Target, a transthyretin-like family protein from Ancylostoma ceylanicum: MKVVIHFFLISSCYGGLSDWVPDTVFGYRQSVGVQGKVICNGKPLKNVGLLLEELGTSDTLLSHSVSSESGSFRLSGTGQGWFRLRTRLYFLHRCNYNGPCAAMTYKNIPSDYAVYGRKDKLVKFFDVVMDVSNTTRKTGAAYDCRFDPRSGKFTEL

Starting binder, a 91-residue minibinder: DETLEELLRRVLSDEEAERFIEIIKEVREIAKDNPEGQMILESIENELRNLLEDYKENGDDDEIEEVLESIREAYAPLQKLLEKLKAEANQ

In silico complex, binder last:
Amino acid sequence: MKVVIHFFLISSCYGGLSDWVPDTVFGYRQSVGVQGKVICNGKPLKNVGLLLEELGTSDTLLSHSVSSESGSFRLSGTGQGWFRLRTRLYFLHRCNYNGPCAAMTYKNIPSDYAVYGRKDKLVKFFDVVMDVSNTTRKTGAAYDCRFDPRSGKFTEL
Amino acid sequence: DETLEELLRRVLSDEEAERFIEIIKEVREIAKDNPEGQMILESIENELRNLLEDYKENGDDDEIEEVLESIREAYAPLQKLLEKLKAEANQ
């Protein structure tokens, strides 16, 4: 017996309890978009794992992607919060890196790029050209195993 | 381990911290008989704690002003919650 339908209907009923609280007790639905290119040693870098996350007690994955042959990426995601959404874009790569998994660095997305509503309310994306050549020097030896740049694949997220 | 009041006093000026402490106390008192109000207050307090802990642990000068602005923005939902709870109490 499947309980999926009953759970969905219960969630819909609870989501409309108050006009001043959006559909949940977790605050306002907000969306953010980010785009750009990844550079390594002056050249576009393909197969960079991109993770767009909402920052909080435990970070929440909003979206993920892989950089193209031209090093390009474009992501958007929707989160929830009482305050302006704070988000971060992680770059998982092997530029100048021979350690385990992928080297990790990040870029914080300015909070004024968050808009109330779902992704269809996005008007502009935060543009970034990310040079990952000096990741170890800037942040120390951080790594992340959720993505393998050599295969271009994420683990199960 | 630190209370929300202690975190507010560490991060904000004395005047700003007192305004937050006062409004949180007022909301909590008026929400005593309103379980939905209690849940919303707890959700706001949890998010506020997260911002304050992030400021404490990751006080990078490049990001400090944006984190502080986010903390200050938390006052608005507390005011809105207080106003809604007062309106319900008068019904």

The binder's helices 3 and 4 lie against the target's W20, W82 and F83, with polar contacts nearby to target T57, R86, N108 and S111. Every structure and binding outcome here is computed, not measured. All swaps are in the binder, and each mutant is built on and compared with the incumbent, the best design so far.

## Mutant 1

E47→G/E63→D/K80→H alters both helices. Binder E47 lies against target G81, W82 and F83 and hydrogen-bonds to the W82 backbone; binder E63 bonds to target N108, and K80 rests on target W20. The swaps are predicted to weaken binding, and no reliable pose emerges. Glycine removes a well-connected side chain and may loosen helix 3.

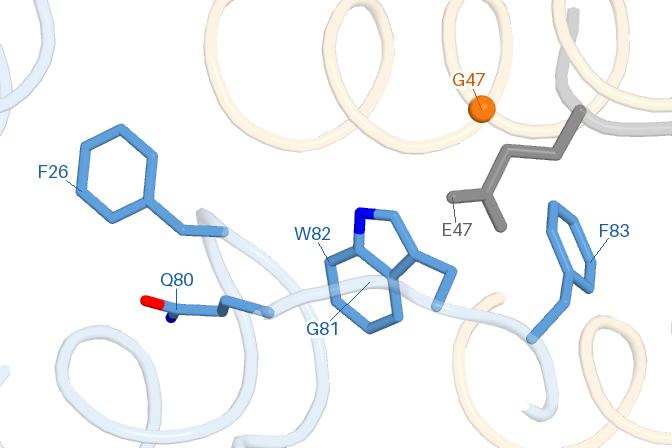
E47→G beside target G81, W82 and F83, with the old side chain gray, the new one orange and target residues blue. These views use one predicted model apiece and draw its polar contacts as dashes; a bond that most other predictions lack is treated as absent in the text.

## Mutant 2

P77→F replaces a helix 4 proline that touches target W82 and F83. Predicted affinity decreases. The complex has no dependable arrangement, perhaps because the large ring does not fit this binding geometry.

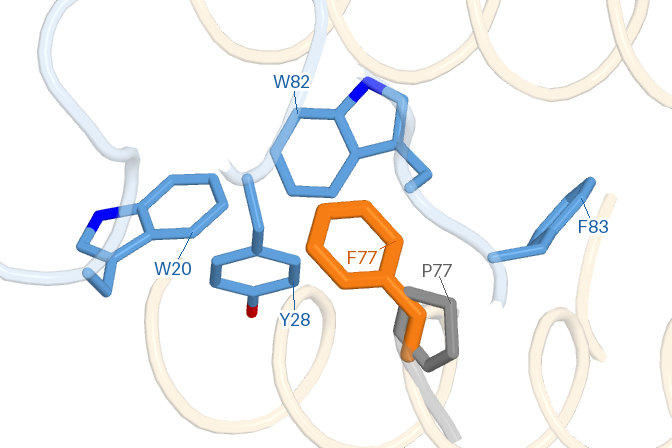
P77→F laid onto the earlier pose, near target W20, Y28, W82 and F83.

## Mutant 3

E47→P/S70→R/L81→I changes the same glutamate, a serine grazing target F83 and R86, and a leucine on target W20. The calculation disfavors it and cannot place the binder confidently. Proline may distort helix 3, and arginine could repel target R86.

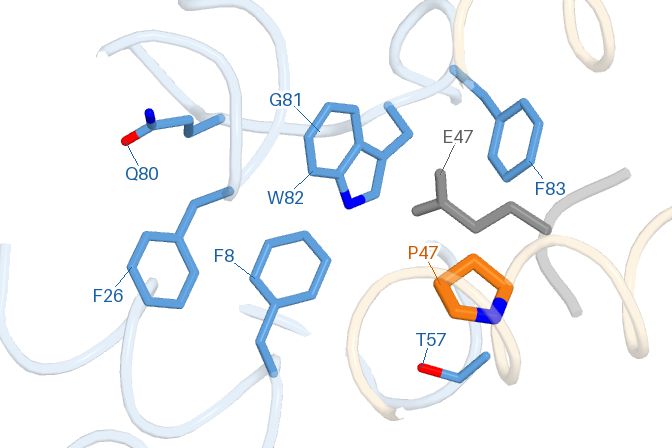
E47→P near target G81, W82 and F83.

## Mutant 4

In L48→W/D54→E/K80→F, the old residues respectively touch target F83, form a salt bridge with target R86 and rest on target W20. Binding is predicted to weaken, leaving the pose uncertain. Two added rings may crowd the interface.

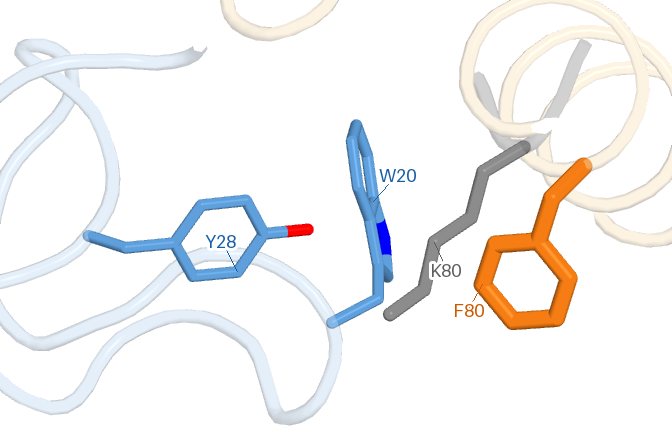
K80→F laid onto the earlier pose, near target W20 and Y28.

## Mutant 5

I40→V/E47→A/E73→Y involves an isoleucine against target W20, V21 and W82, the glutamate on target G81 through F83, and another glutamate brushing target R84. Predicted affinity falls, with no trustworthy pose. The shorter side chains at 40 and 47 plausibly leave target W82 poorly covered.

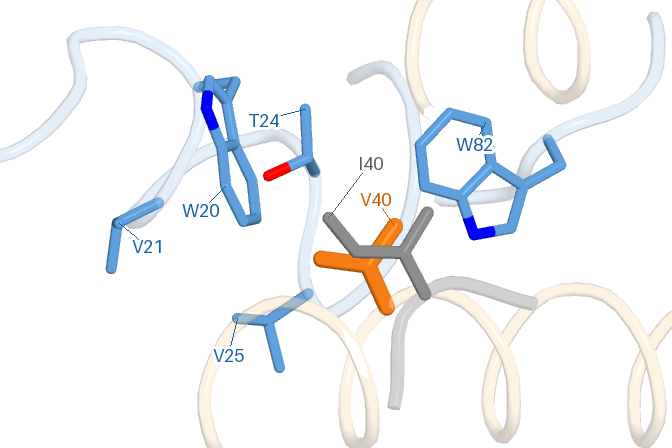
I40→V near target W20, V21 and W82.

## Mutant 6

I44→V/E47→M/L81→W replaces two residues touching target W82 and one touching target W20. This mutant is disfavored by the calculation, and its placement is unresolved. Methionine has roughly glutamate's length but lacks its carboxylate, which may matter, although the other swaps could be responsible.

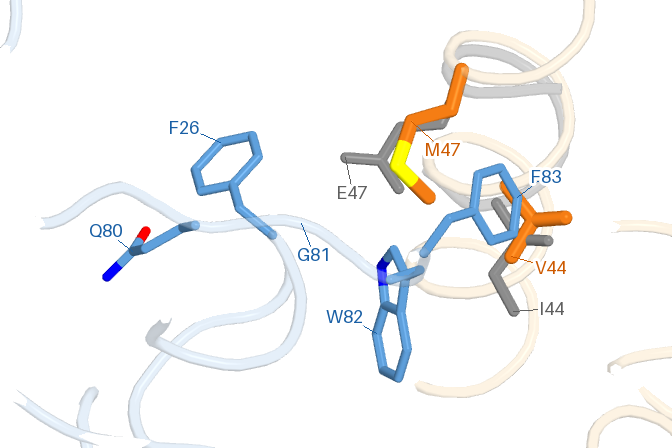
E47→M/I44→V laid onto the earlier pose, near target G81, W82 and F83.

## Mutant 7

L51→V/D54→H/P77→F changes a leucine on target F83 and R86, the aspartate paired with target R86, and the proline on target W82 and F83. Predicted affinity increases greatly, making this the incumbent.

The binder shifts. Its F77 settles among target W20, Y28 and W82, V51 keeps the leucine's partners, and H54 trades the salt bridge for contact with target L55 and G56. New hydrogen bonds join binder E47 to the target F83 backbone, the binder N58 backbone to target R88, and binder D60 to target Y106. Since P77→F alone is disfavored, the helix 3 swaps may permit a pose in which the ring fits its aromatic neighbors.

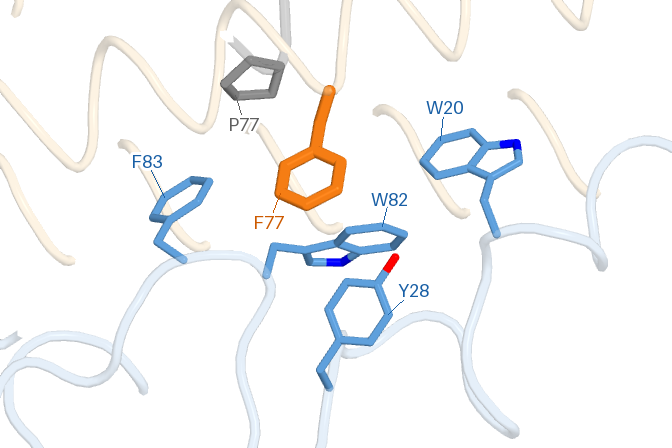
P77→F among target W20, Y28, W82 and F83.

## Mutant 8

In E36→Q/E66→R/L85→A, binder E36 touches target Y14 and L17, E66 hydrogen-bonds to target S111, and L85 touches target L17. The combination is predicted to weaken binding sharply.

The pose moves: Q36 retains only target L17, and A85 has no lasting partner. Binder R66 leaves S111 for bonds to target T87, N108 and I109, but approaches the positive target R88. That repulsion, with the loss of other bonds to target R88 and N108, may outweigh the gains.

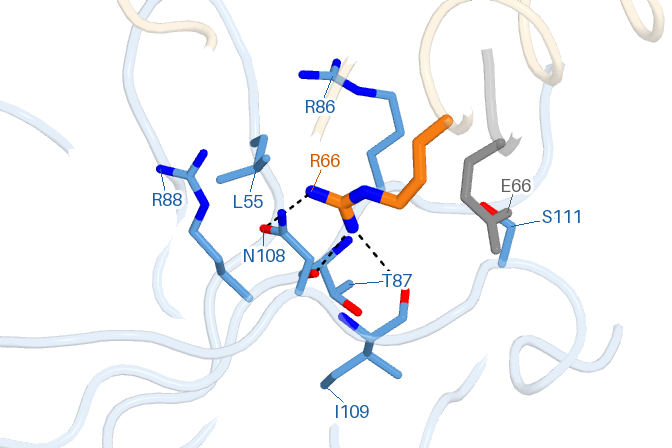
E66→R near target R86, R88, N108 and S111.

## Mutant 9

M39→F/N58→E/S70→F replaces a methionine on target V25, an asparagine whose backbone bonds to target R88, and a serine on target F83. Predicted affinity drops steeply, and no convincing pose remains. The rings may be too bulky for surfaces already in contact.

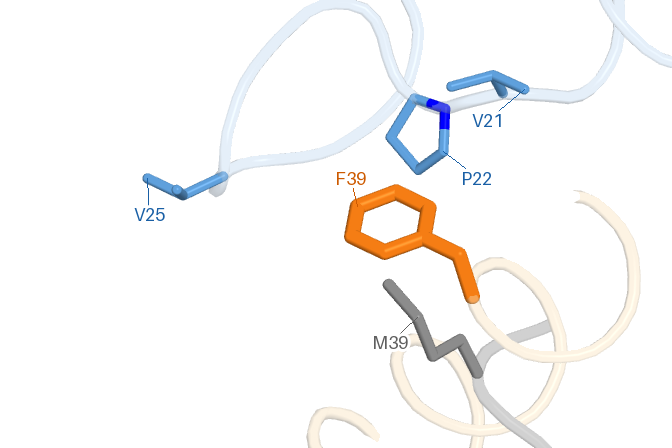
M39→F near target V21, P22 and V25.

## Mutant 10

For I40→W/H54→W/E73→F, binder I40 sits among target L17, W20, V21 and W82, and H54 against target L55 and G56. Binder E73 touches target F83 and bonds to the R84 backbone. The calculation strongly disfavors the mutant and finds no secure placement. Tryptophan probably overfills the space around position 40.

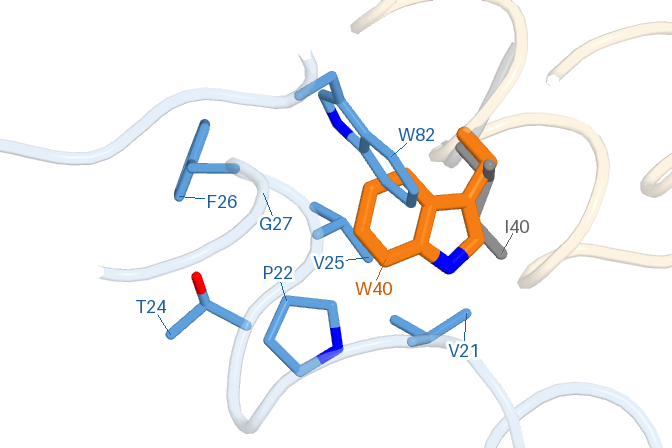
I40→W laid onto the earlier pose, near target V21, V25 and W82.

## Mutant 11

N34→M/E36→Y/L85→V changes three residues at target L17, which the loop residue N34 only skims. Binding is predicted to weaken. Binder Y36 and V85 make no steady contact, while M34 reaches target V3. In the shifted pose, binder L48 and V51 leave target F83, likely a poor exchange.

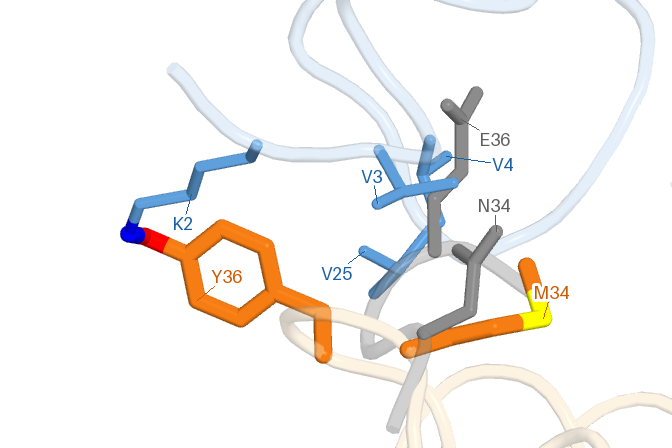
E36→Y/N34→M, with the old binder laid onto the new pose, near target K2, V3 and V4.

## Mutant 12

E66→D shortens the helix 4 glutamate that hydrogen-bonds to target S111 and its backbone. This swap is predicted to strengthen binding and is carried forward. Aspartate keeps those bonds, while binder S43 gains packing against target W82, and F77 against target F83. A shorter acid may hold the same partner with less flexibility, letting the helices seat better.

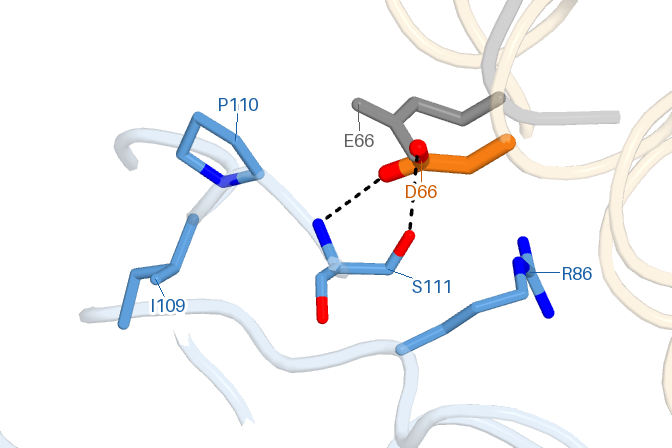
E66→D near target I109, P110 and S111.

## Mutant 13

E47→V/E63→L/L81→K replaces the glutamate bonded to the target W82 and F83 backbones, another now forming salt bridges with target R86 and R88, and the leucine on target W20. Predicted affinity decreases greatly, without a credible pose. Valine and leucine cannot make those polar links, a likely cost.

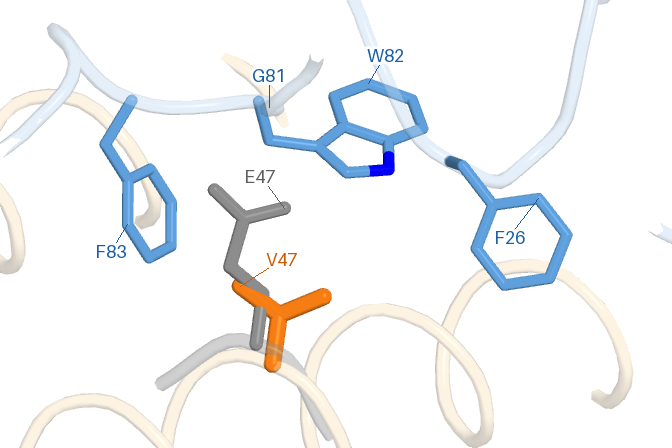
E47→V laid onto the earlier pose, near target G81, W82 and F83.

## Mutant 14

In E36→L/N50→D/D62→E, binder E36 touches target L17, while N50 and D62 hydrogen-bond to target T57 and N108, respectively. The calculation favors this mutant, which becomes the incumbent.

Binder L36 spans target L17 and S18, D50 keeps its bond, and E62 both bonds to and lies against target N108. Binder D60 gains a salt bridge with target R88 and I40 reaches target V25, though the packing gained in mutant 12 lapses. Leucine plausibly suits the hydrophobic L17, but no swap can be credited alone.

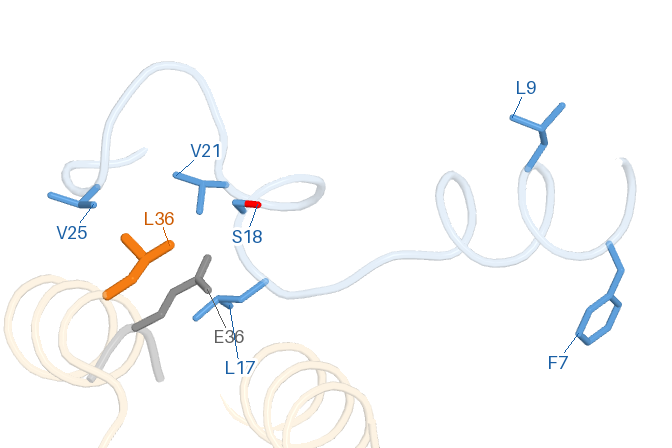
E36→L near target L17, S18 and V21.

## Mutant 15

K25→E/V51→I/E69→R changes two residues without steady target contacts and the valine on target F83 and R86. Binding is predicted to weaken greatly.

Binder E25 stays clear, I51 keeps the valine's partners, and R69 gains a hydrogen bond to target S111 and a salt bridge with target D112. Elsewhere, binder I40, E73 and K84 lose packing against target V25, F83 and L17, respectively. Extra bulk at 51 might unseat the helices, but the contacts do not readily explain so large a loss.

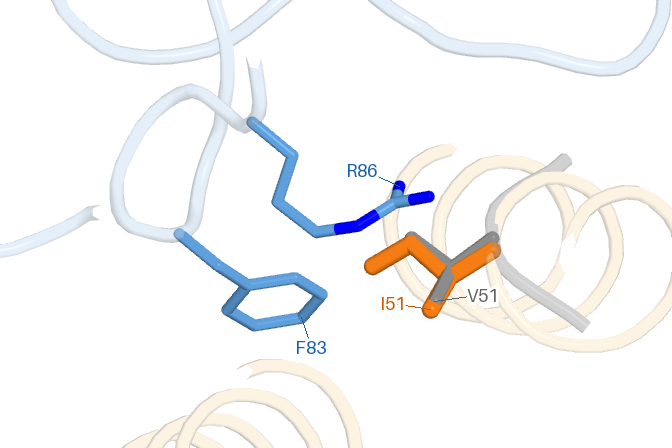
V51→I beside target F83 and R86.

## Mutant 16

E73→M replaces the glutamate touching target F83 and bonded to the R84 backbone. Predicted affinity is essentially unchanged, so the incumbent stays. Methionine lies against both residues without the bond, suggesting that packing can substitute here.

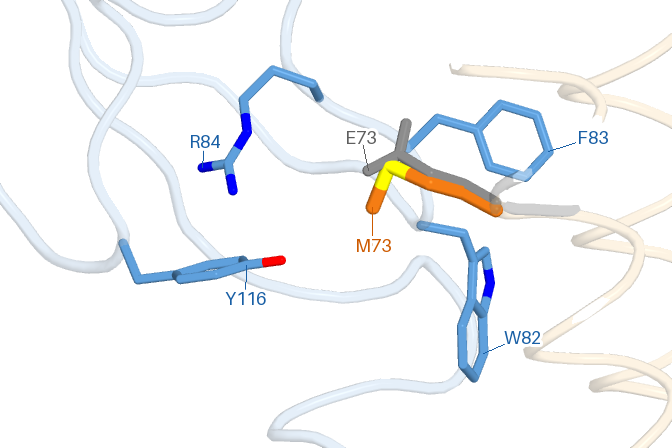
E73→M near target F83 and R84.

## Mutant 17

R72→K changes a helix 4 residue with no lasting target contact. The calculation rates it about equal, and it is not kept. Lysine also finds no partner and preserves the charge, probably explaining the tie.

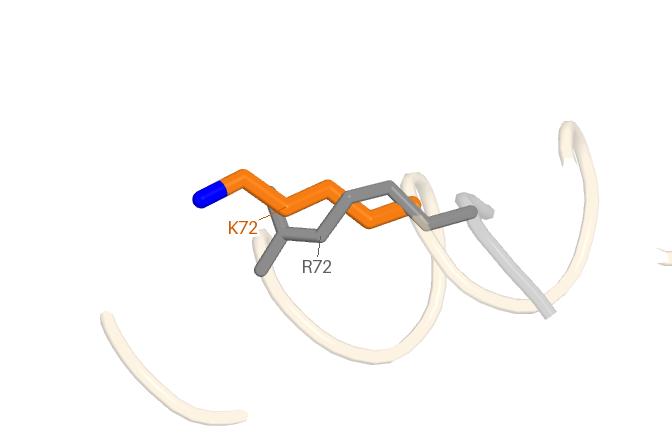
R72→K, with no target residue close enough to draw.

## Mutant 18

R9→E reverses a charge on helix 1, where the arginine has no steady target partner. Predicted binding holds level, and the incumbent remains. Glutamate likewise makes no contact, so this charge seems to matter little.

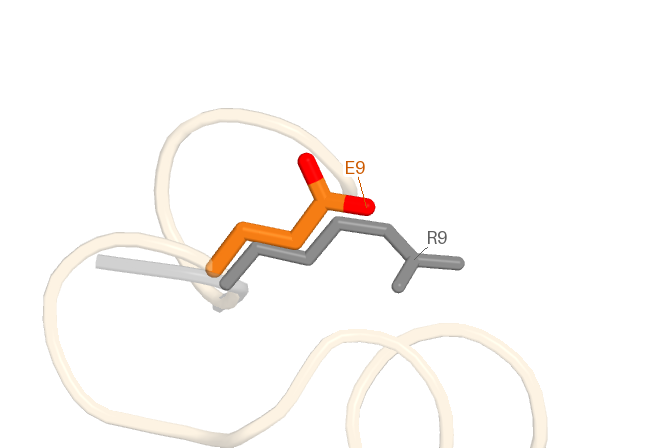
R9→E, with no target residue near enough to show.

## What the predictions favor

The best design is mutant 14, carrying E36→L/N50→D/L51→V/D54→H/D62→E/E66→D/P77→F. Its modelled interface is confident, and its predicted binding is far stronger than the starting binder's.

Final binder: DETLEELLRRVLSDEEAERFIEIIKEVREIAKDNPLGQMILESIENELRDVLEHYKENGDDEEIEDVLESIREAYAFLQKLLEKLKAEANQ

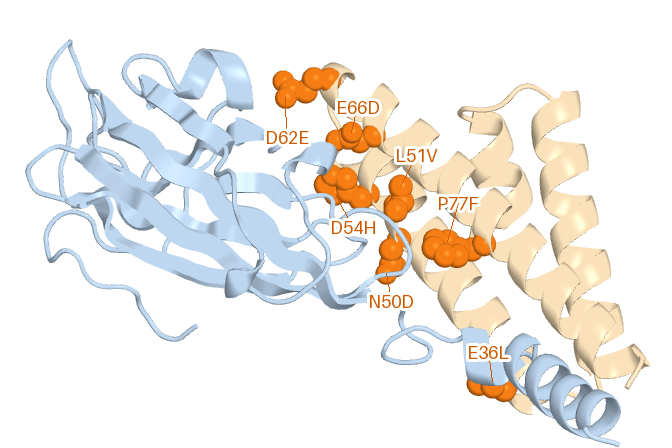
The final complex, with the target pale blue, the binder pale orange and side chains that differ from the start as orange spheres.

The predictions favor covering target L17, W20, W82 and F83 with moderately sized hydrophobic side chains: binder L36, I40, I44, L48, V51 and L81. Phenylalanine at binder 77 suits target W20, Y28 and W82, but is favored only alongside V51 and H54. Binder E47 appears central, bonding to the target W82 and F83 backbones; every mutant replacing it loses a reliable pose, though each also carries other swaps.

Around target R86, R88, N108 and S111, the calculation favors acids at binder 60, 62, 63 and 66, with aspartate preferred at 66. Binder D50 bonds to target T57, and position 73 accepts glutamate or methionine.

The disfavored mutants suggest avoiding positive charge near the target's arginines, large rings at binder 39, 40, 48, 70, 80 and 81, and new peripheral contacts that come at the expense of packing on target F83.